# Fitting an antibody to a cupin surface

The surface in question lies on a cupin domain-containing protein from Microbacteriaceae and takes in several β-strands, neighbouring loops and both ends of the chain. The starting binder, an antibody Fv, covers it with loops from its heavy (VH) and light (VL) domains.

Target: MNDGQGTAAISIIEDVRAGSPLPAEGMGHATVLAHPDVRIVVLSFAAGHILPGHSAPFPLLMQALDGELVVRTAEQEIALRPGAVLRLDAALRHEVEAVIDSRLMLTLMTKK

Starting binder: VH: EVQLQQSGTVLARPGASVKMSCEASGYIPPLSWVHWVKQRPGQGLEWIGAINLDNLETSYIQKFKGKAKLTAVTSTTSVYMELSSLTNEDSAVYYCTLTDEVSYNNYWGQGTLVTVSA VL: EIVLTQSPVTLSVTPGDSVSLSCRASRDIDVHLHWFQQTSHESPRLLIKYADFLDSGIPSRFSGSGSGTDFTLSINSVETEDFGMYFCQQDYEPPHTFGGGTKLEIK

A model of the two together, with the target as the first chain:
């Protein structure tokens, strides 16, 4: 860890996918950015993989970088394709399934 | 539900090294770190360092750089801490604790008692 | 490194009292503060994460508030199982330091 992650005025991530290659099976993951006010994570799913239900203590944005995912909550099932942005409230329980090989970017807004 | 099982009590002499373990079982959330915490008798909690279970990146408080060494075996989800050049000041309970970066789920081991005496 | 100062060092109360414990950070840490409880001879357990978010399974008599440098853990109507040590910890930046603790004891 270094102080630059928490205090730099400008941070650039040239390729958010670079640290999280698509696996043959299961799921890979990497933290792409860790600032005090924002955390960006990329999850890489093999087709058919399910990230089991979970929740986060902060509001969450989800964006497919490629592929297609389904995001499920207690009340809704949402198809997520590249170009869409899904926002979830803090504490809202959800699971994610990849329909095909997919990479999902999560942005956690960690400042109030 | 993650469970953390720590290795047993260590009786050691000054100058020796000890390697203790923390074995994680159950569903381990993605982006998890295992942290190590020292607690001397009757005293508070002191953060030693952490290791990332995905990429094995480590971070240490300055006091423990060169003193503590964290390693992990990801296939069995086992984490180790080696303390070198033991002194009486190293007599403490050492906890491992696991936290993930997304949900901040938090789990603690039962602690490992280390006693250093001549 | 960020210093967390907890006060009071010791707080003596009768079951049923409501109490507040303070944690002050040496720098602005926004809401990156967590509260842990450690009762007799047991491992610590998380009570509150990110200043005010109650962890799953923790009784609602516990609550947290604050941001920046001043944080409070509140216990509404203390129960006998609540006596023990309370620690704050920050994860705004490494090292992830703890406060010195507050002992909650029976009067």
């Amino acid at each position: 860890m270094n102080d630059g992650q928490g205090t730099a005025a400008i941070s650039i991530i040239e390729d958010v996918r670079a640290g999280s290659p698509l696996p043959a099976e299961g799921m890979g993951h990497a933290t792409v950015l860790a600032h005090p006010d924002v955390r960006i994570v990329v999850l890489s799913f093999a087709a058919g993989h399910i990230l089991p239900g979970h929740s986060a203590p902060f509001p969450l944005l989800m964006q497919a970088l490629d592929g297609e995912l389904v995001v499920r909550t207690a009340e809704q099932e949402i198809a997520l394709r590249p170009g869409a942005v899904l926002r979830l409230d803090a504490a809202l329980r959800h699971e994610v399934e990849a329909v095909i090989d997919s990479r999902l970017m999560l942005t956690l807004m960690t400042k109030k | 539900e993650v469970q953390l099982q720590q290795s047993g009590t260590v009786l050691a002499r000054p100058g020796a090294s000890v390697k203790m373990s923390c074995e994680a079982s159950g569903y381990i959330p993605p982006l998890s770190w295992v942290h190590w915490v020292k607690q001397r008798p009757g005293q508070g909690l002191e953060w030693i360092g952490a290791i990332n279970l995905d990429n094995l990146e480590t971070s240490y408080i300055q006091k423990f750089k060169g003193k503590a060494k964290l390693t992990a075996v990801t296939s069995t989800t086992s984490v180790y801490m080696e303390l070198s050049s033991l002194t009486n000041e190293d007599s403490a309970v050492y906890y491992c604790t696991l936290t993930d970066e997304v949900s901040y789920n938090n789990y603690w081991g039962q602690g490992t008692l280390v006693t250093v005496s001549a | 490194e960020i210093v967390l100062t907890q006060s009071p060092v010791t707080l003596s109360v009768t079951p049923g009292d409501s109490v507040s414990l303070s944690c002050r950070a040496s720098r602005d840490i926004d809401v990156h503060l967590h509260w842990f409880q450690q009762t007799s001879h047991e491992s610590p357990r998380l009570l509150i994460k990110y200043a005010d978010f109650l962890d799953s399974g923790i009784p609602s008599r516990f609550s947290g508030s604050g941001s920046g440098t001043d944080f409070t853990l509140s216990i509404n109507s203390v129960e006998t199982e609540d006596f023990g040590m309370y620690f704050c910890q920050q994860d705004y930046e490494p090292p992830h330091t703890f406060g010195g603790g507050t002992k909650l004891e029976i009067k």

Nothing here is measured: all structures and binding effects are computational predictions. Each candidate is built on, and compared with, the best design so far, called the template. Binder residues carry VH or VL, and all others belong to the target. Numbering runs sequentially along each chain, not by an antibody scheme.

## Candidate 1

Q: Is L to R at VL position 54 a neutral change for binding?

A: Yes, it is predicted to be neutral. Neither side chain makes steady contact with the target from this CDR-L2 position, so the new charge has no evident partner. The starting design remains the template.

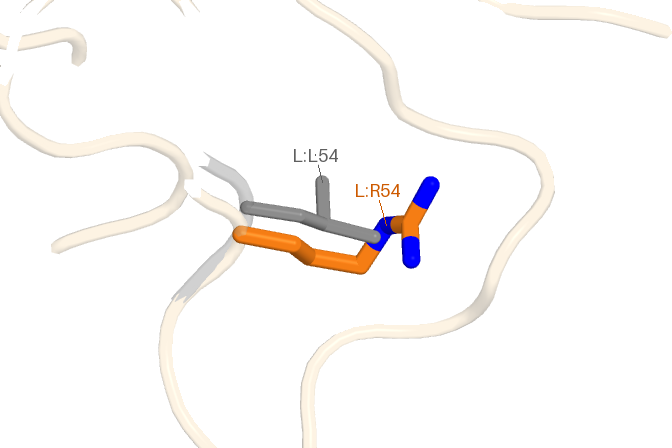
L to R at VL position 54, with old side chain gray and new orange; target residues, blue in other close-ups, are too distant to appear. Each close-up shows one of several predicted models, with close polar atoms joined by dashes; some don't hold up in repeat predictions, and the text doesn't count them.

## Candidate 2

Q: Do V to F at VH position 102 and D to K at VL position 30 cost any binding?

A: Yes, the predicted loss is large, and no reliable pose emerges. In the template, VH V102 grazes target A56, P57 and L108, while VL D30 lies against K111 and hydrogen-bonds to the K112 backbone. The ring may be too bulky, or the lysine repelled by the target's lysines.

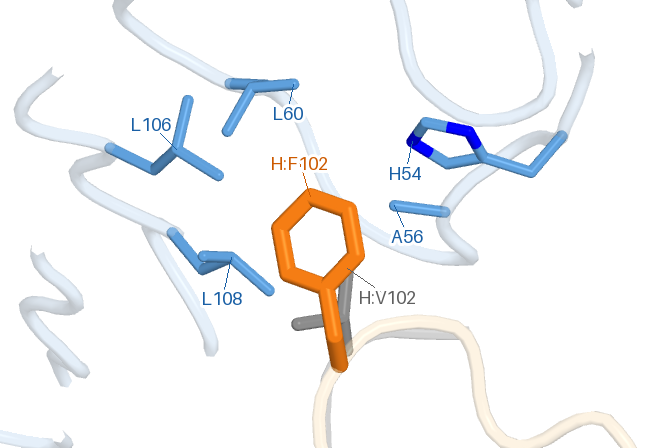
V to F at VH position 102, near target A56, L106 and L108.

## Candidate 3

Q: What do V to W at VL position 31 and Y to S at VL position 92 do to affinity?

A: They lower predicted affinity. Tryptophan keeps valine's contacts with target F58 and K112 and adds T110 and K111, but serine gives up tyrosine's packing on P36. Packing on A30 and R39 also lapses. Extra contact at one spot need not improve the whole interface.

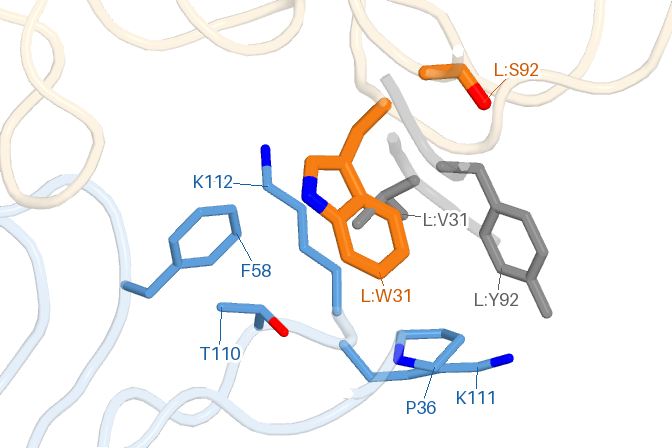
V to W at VL position 31 and Y to S at VL position 92, with target P36, F58 and K112.

## Candidate 4

Q: Are L to Q at VH position 31 and D to S at VL position 30 neutral together?

A: No, they are predicted to be strongly detrimental, leaving no trustworthy pose. VH L31 rests on target H29, A30 and V41, a largely nonpolar patch that may suit glutamine poorly. Serine also removes the negative charge beside K111 and K112, so either replacement could be responsible.

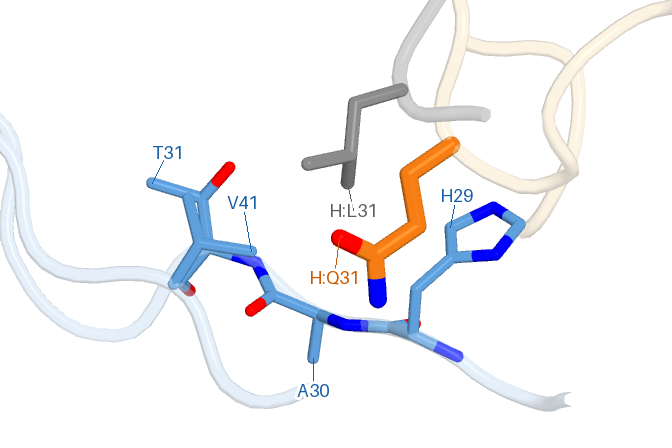
L to Q at VH position 31, overlaid on the template's pose, with target H29, A30 and V41.

## Candidate 5

Q: Do D to E at VH position 54 and P to Y at VL position 94 cost any binding?

A: Yes, modelled binding falls, and the pose is uncertain. VH D54 hydrogen-bonds to target H29, and a longer acid might misplace that bond. VL P94 has no steady contact, though it may help shape CDR-L3.

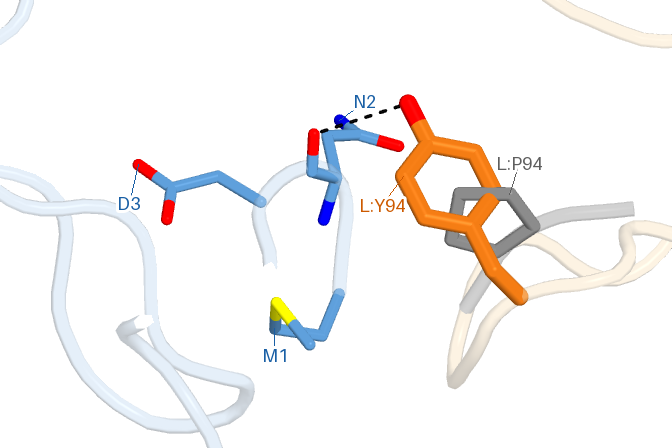
P to Y at VL position 94, near target M1, N2 and D3.

## Candidate 6

Q: What does H to L at VL position 32 do to affinity?

A: It lowers predicted affinity, with no dependable pose. VH and VL are otherwise unchanged, so this position matters. The histidine hydrogen-bonds to the backbone of target P36 and T110; leucine's side chain cannot, which probably explains the loss.

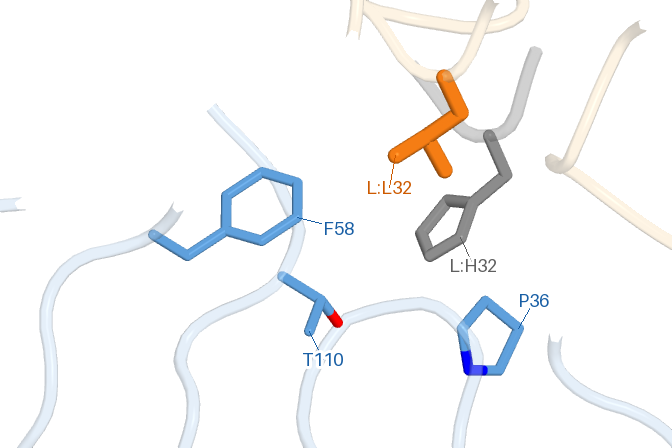
H to L at VL position 32, with target P36, F58 and T110.

## Candidate 7

Q: Are Y to L at VH position 27 and V to G at VL position 31 neutral together?

A: Yes, predicted binding is about the same. Leucine loses tyrosine's contact with target P52, and glycine leaves F58 and only brushes K112. New contacts, from VH W33 to N2 and from VL Y50 to the K112 backbone, may compensate. The template stays.

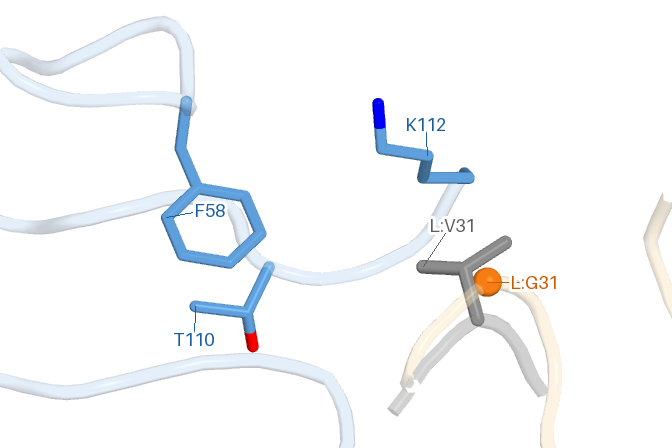
V to G at VL position 31, with target F58, T110 and K112.

## Candidate 8

Q: Does Y to F at VL position 92 cost any binding?

A: No, predicted binding holds. Both rings sit against target P36, so the hydroxyl appears dispensable. With nothing gained, the template keeps tyrosine.

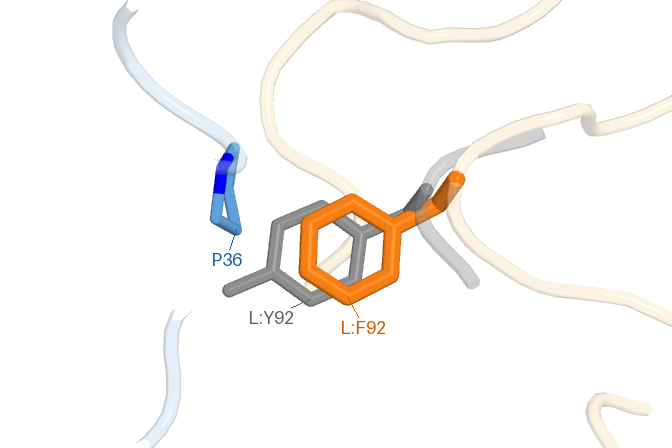
Y to F at VL position 92, beside target P36.

## Candidate 9

Q: What does L to P at VH position 31 do to affinity?

A: It raises predicted affinity, and this candidate becomes the template. Local contacts do not explain why: leucine packs on target H29, A30 and V41 and makes a backbone hydrogen bond to H29, whereas proline only skims H29.

The pose shifts, however, bringing VH W33 onto target D3, VH T99 onto M1 and VH Y104 onto P57, while VH S103 loses its bond to S55. Proline restricts the backbone and may set CDR-H1 in a shape that favors this arrangement.

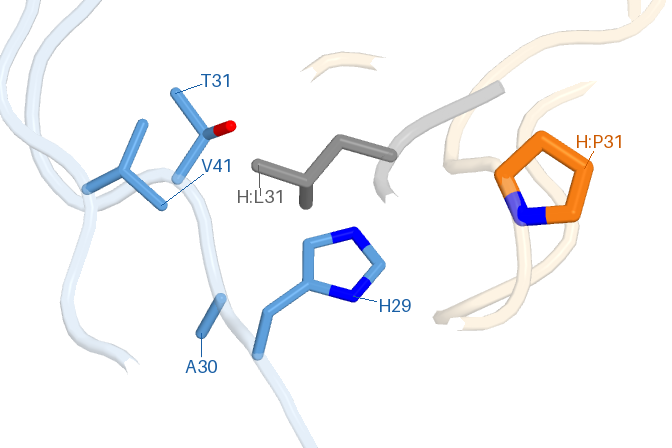
L to P at VH position 31, with target H29, A30 and V41.

## Candidate 10

Q: Are V to I at VL position 31 and D to S at VL position 91 neutral together?

A: No, they are predicted to be beneficial, and both enter the template. Isoleucine reaches target F58 as well as K112, which valine alone touches in the shifted pose. Serine trades aspartate's bond to the N2 backbone for one to D3, while VH H35 gains bonds to M1 and N2. Removing an acid near the acidic D3 plausibly helps, but this pair cannot assign the credit.

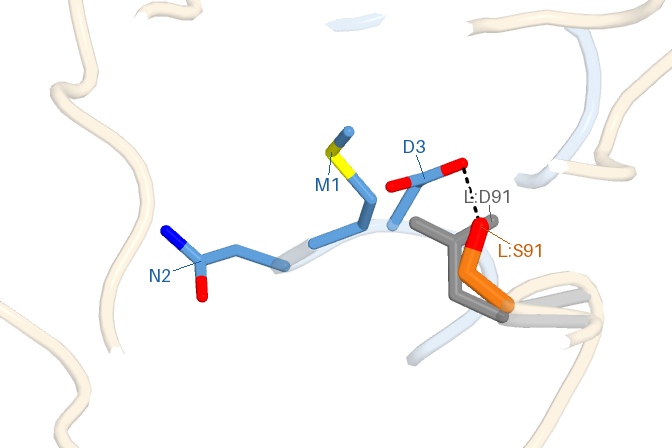
D to S at VL position 91, with target M1, N2 and D3.

## Candidate 11

Q: Do Y to W at VH position 104 and D to N at VL position 30 cost any binding?

A: Yes, the computed loss is large, and the pose moves. Tryptophan keeps none of tyrosine's packing on target P57, F58 and L108. Asparagine still touches K111 but lacks aspartate's charge and its bond to the K112 backbone. Either loss could matter.

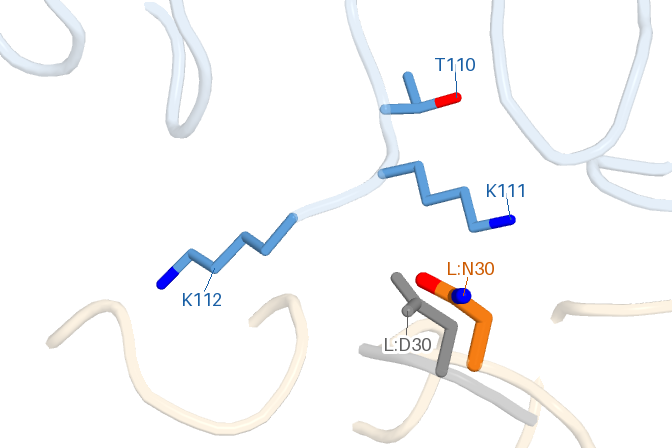
D to N at VL position 30, with target T110, K111 and K112.

## Candidate 12

Q: What does P to F at VH position 30 do to affinity?

A: It raises predicted affinity greatly, giving a new template. Proline offers a backbone hydrogen bond to target H29; phenylalanine instead lies against L43, L51 and H54. The pose adjusts, with VH P29 settling on L51 and VH P31 on H29 and A30. Burying a large ring against two leucines is the likely source of the gain.

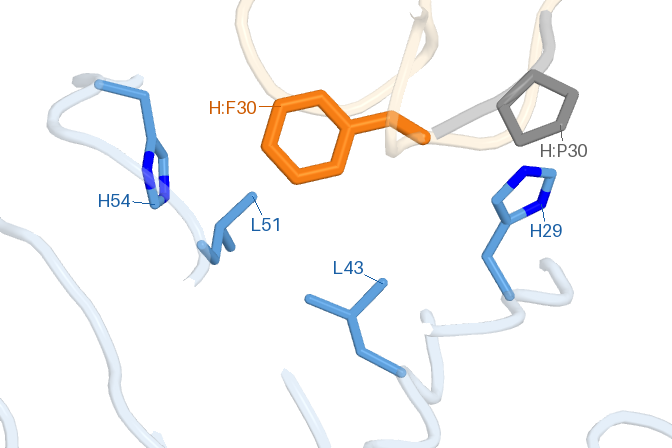
P to F at VH position 30, with the earlier binder overlaid on this candidate's pose, near target L43, L51 and H54.

## Candidate 13

Q: Are E to W at VH position 101 and I to S at VL position 31 neutral together?

A: No, they are predicted to be highly detrimental. VH E101 forms a salt bridge with target R39 and a hydrogen bond to T31; tryptophan abandons both and leans on H29 and V41. Serine loses F58. Since glycine is tolerated at that VL position in candidate 7, the glutamate's removal is the likelier cause.

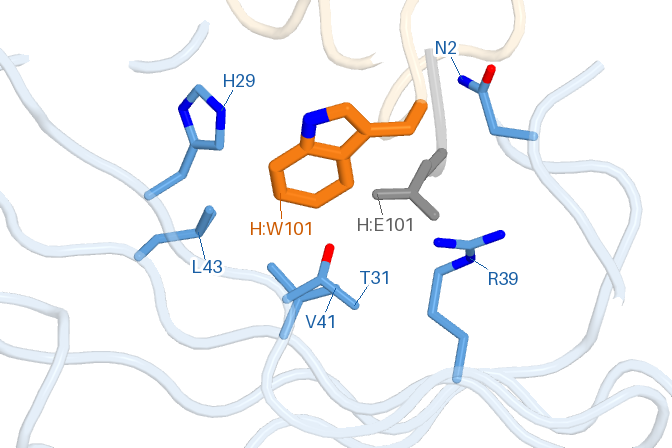
E to W at VH position 101, with target H29, T31, R39 and V41.

## Candidate 14

Q: Do E to N at VH position 101 and P to K at VL position 94 cost any binding?

A: Yes, predicted binding drops sharply. Asparagine still hydrogen-bonds to target T31 and R39 but cannot form the salt bridge. Lysine, like proline, only grazes the target's N-terminus. The charge at VH position 101 looks important, although the lost proline may contribute.

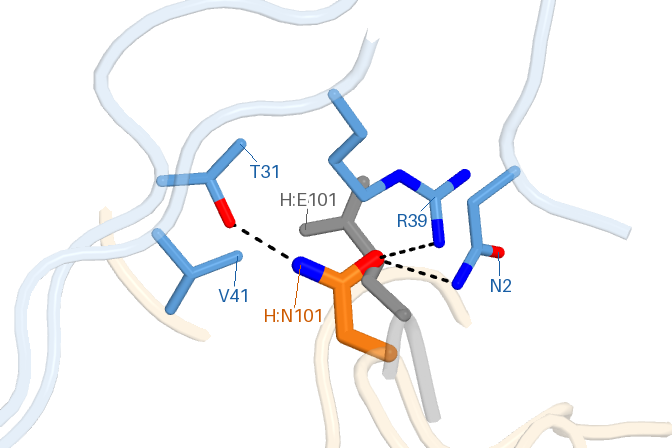
E to N at VH position 101, with target N2, T31 and R39.

## Candidate 15

Q: What does Y to F at VL position 92 do to affinity in the current template?

A: Nothing meaningful; predicted affinity holds steady. The ring stays on target P36, and a backbone hydrogen bond to G4 disappears at no evident cost. Tyrosine is retained.

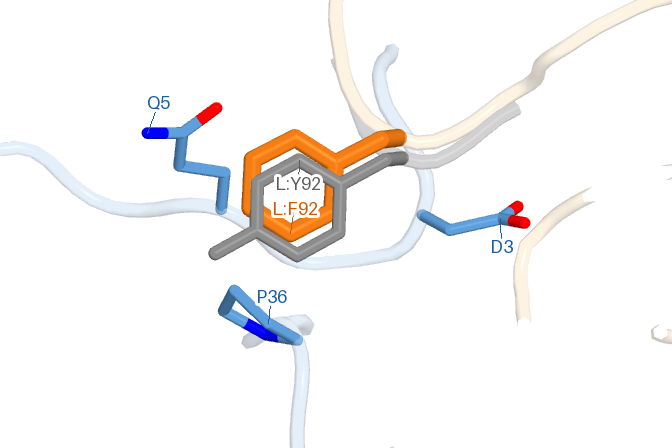
Y to F at VL position 92, with target D3, Q5 and P36.

## Candidate 16

Q: Are F to P at VH position 30 and Y to I at VL position 50 neutral together?

A: No, the predicted harm is large. Proline touches target M27, H29 and L43 but gives up L51 and H54. Isoleucine preserves tyrosine's contacts with P57 and F58. Undoing candidate 12's replacement probably accounts for much of the drop.

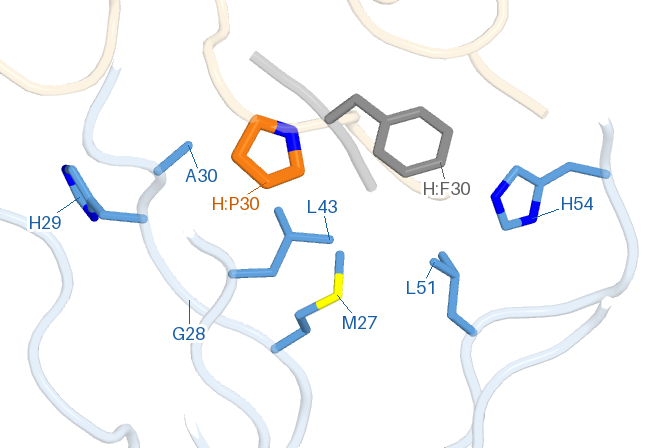
F to P at VH position 30, with target H29, L43, L51 and H54.

## Candidate 17

Q: Does I to V at VL position 31 cost any binding?

A: No, modelled binding holds, and the template keeps isoleucine. Both side chains meet target F58 and K112. This suggests that VL S91 supplies candidate 10's gain, though the template has changed since then.

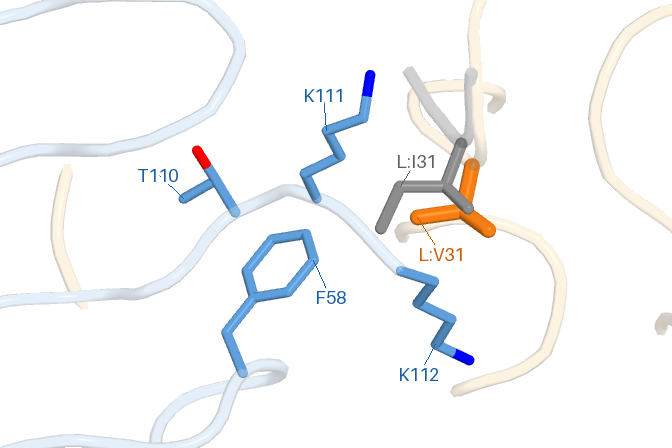
I to V at VL position 31, with target F58 and K112.

## Candidate 18

Q: What do F to L at VH position 30 and D to G at VH position 54 do to affinity?

A: They lower predicted affinity. Leucine keeps target L43 and L51 but misses H54, while glycine loses aspartate's hydrogen bond to H29. VH P31 also slips off A30 and T31. Either replacement may be responsible, and neither is kept.

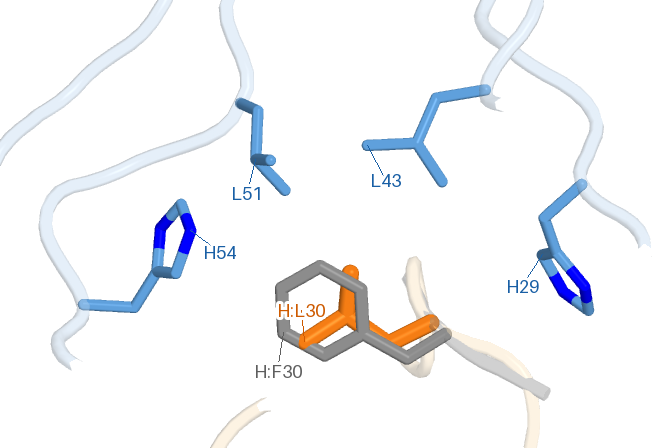
F to L at VH position 30, with target L43, L51 and H54.

## What this target wants

The best design is candidate 12, which carries VH F30, VH P31, VL I31 and VL S91. Its modelled interface is confident, and it is predicted to bind far better than the start.

Final binder: VH: EVQLQQSGTVLARPGASVKMSCEASGYIPFPSWVHWVKQRPGQGLEWIGAINLDNLETSYIQKFKGKAKLTAVTSTTSVYMELSSLTNEDSAVYYCTLTDEVSYNNYWGQGTLVTVSA VL: EIVLTQSPVTLSVTPGDSVSLSCRASRDIDIHLHWFQQTSHESPRLLIKYADFLDSGIPSRFSGSGSGTDFTLSINSVETEDFGMYFCQQSYEPPHTFGGGTKLEIK

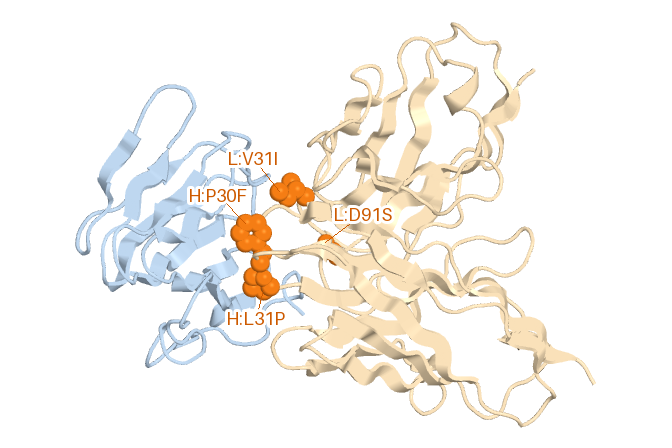
The final complex, with target pale blue, binder pale orange and the side chains that differ from the start as orange spheres.

The predictions favor a large hydrophobic side chain at VH position 30, with phenylalanine against target L43, L51 and H54, and proline at VH position 31 over H29, A30, T31 and V41. They also favor keeping the polar anchors: VH E101 paired with R39, VL H32 bonded to the P36 and T110 backbone, and a small neutral donor, VL S91, facing D3.

VL D30 beside K111 and K112 and VH D54 beside H29 look worth preserving, although the evidence for these, as for VH E101, comes only from paired replacements. Either tyrosine or phenylalanine serves at VL position 92 against P36, and either valine or isoleucine at VL position 31 against F58.

The predictions argue against removing those acids, making VL position 32 nonpolar or shrinking VH F30. Extra bulk at VH positions 102 and 104 is also suspect, since both attempts appear in candidates with large predicted losses.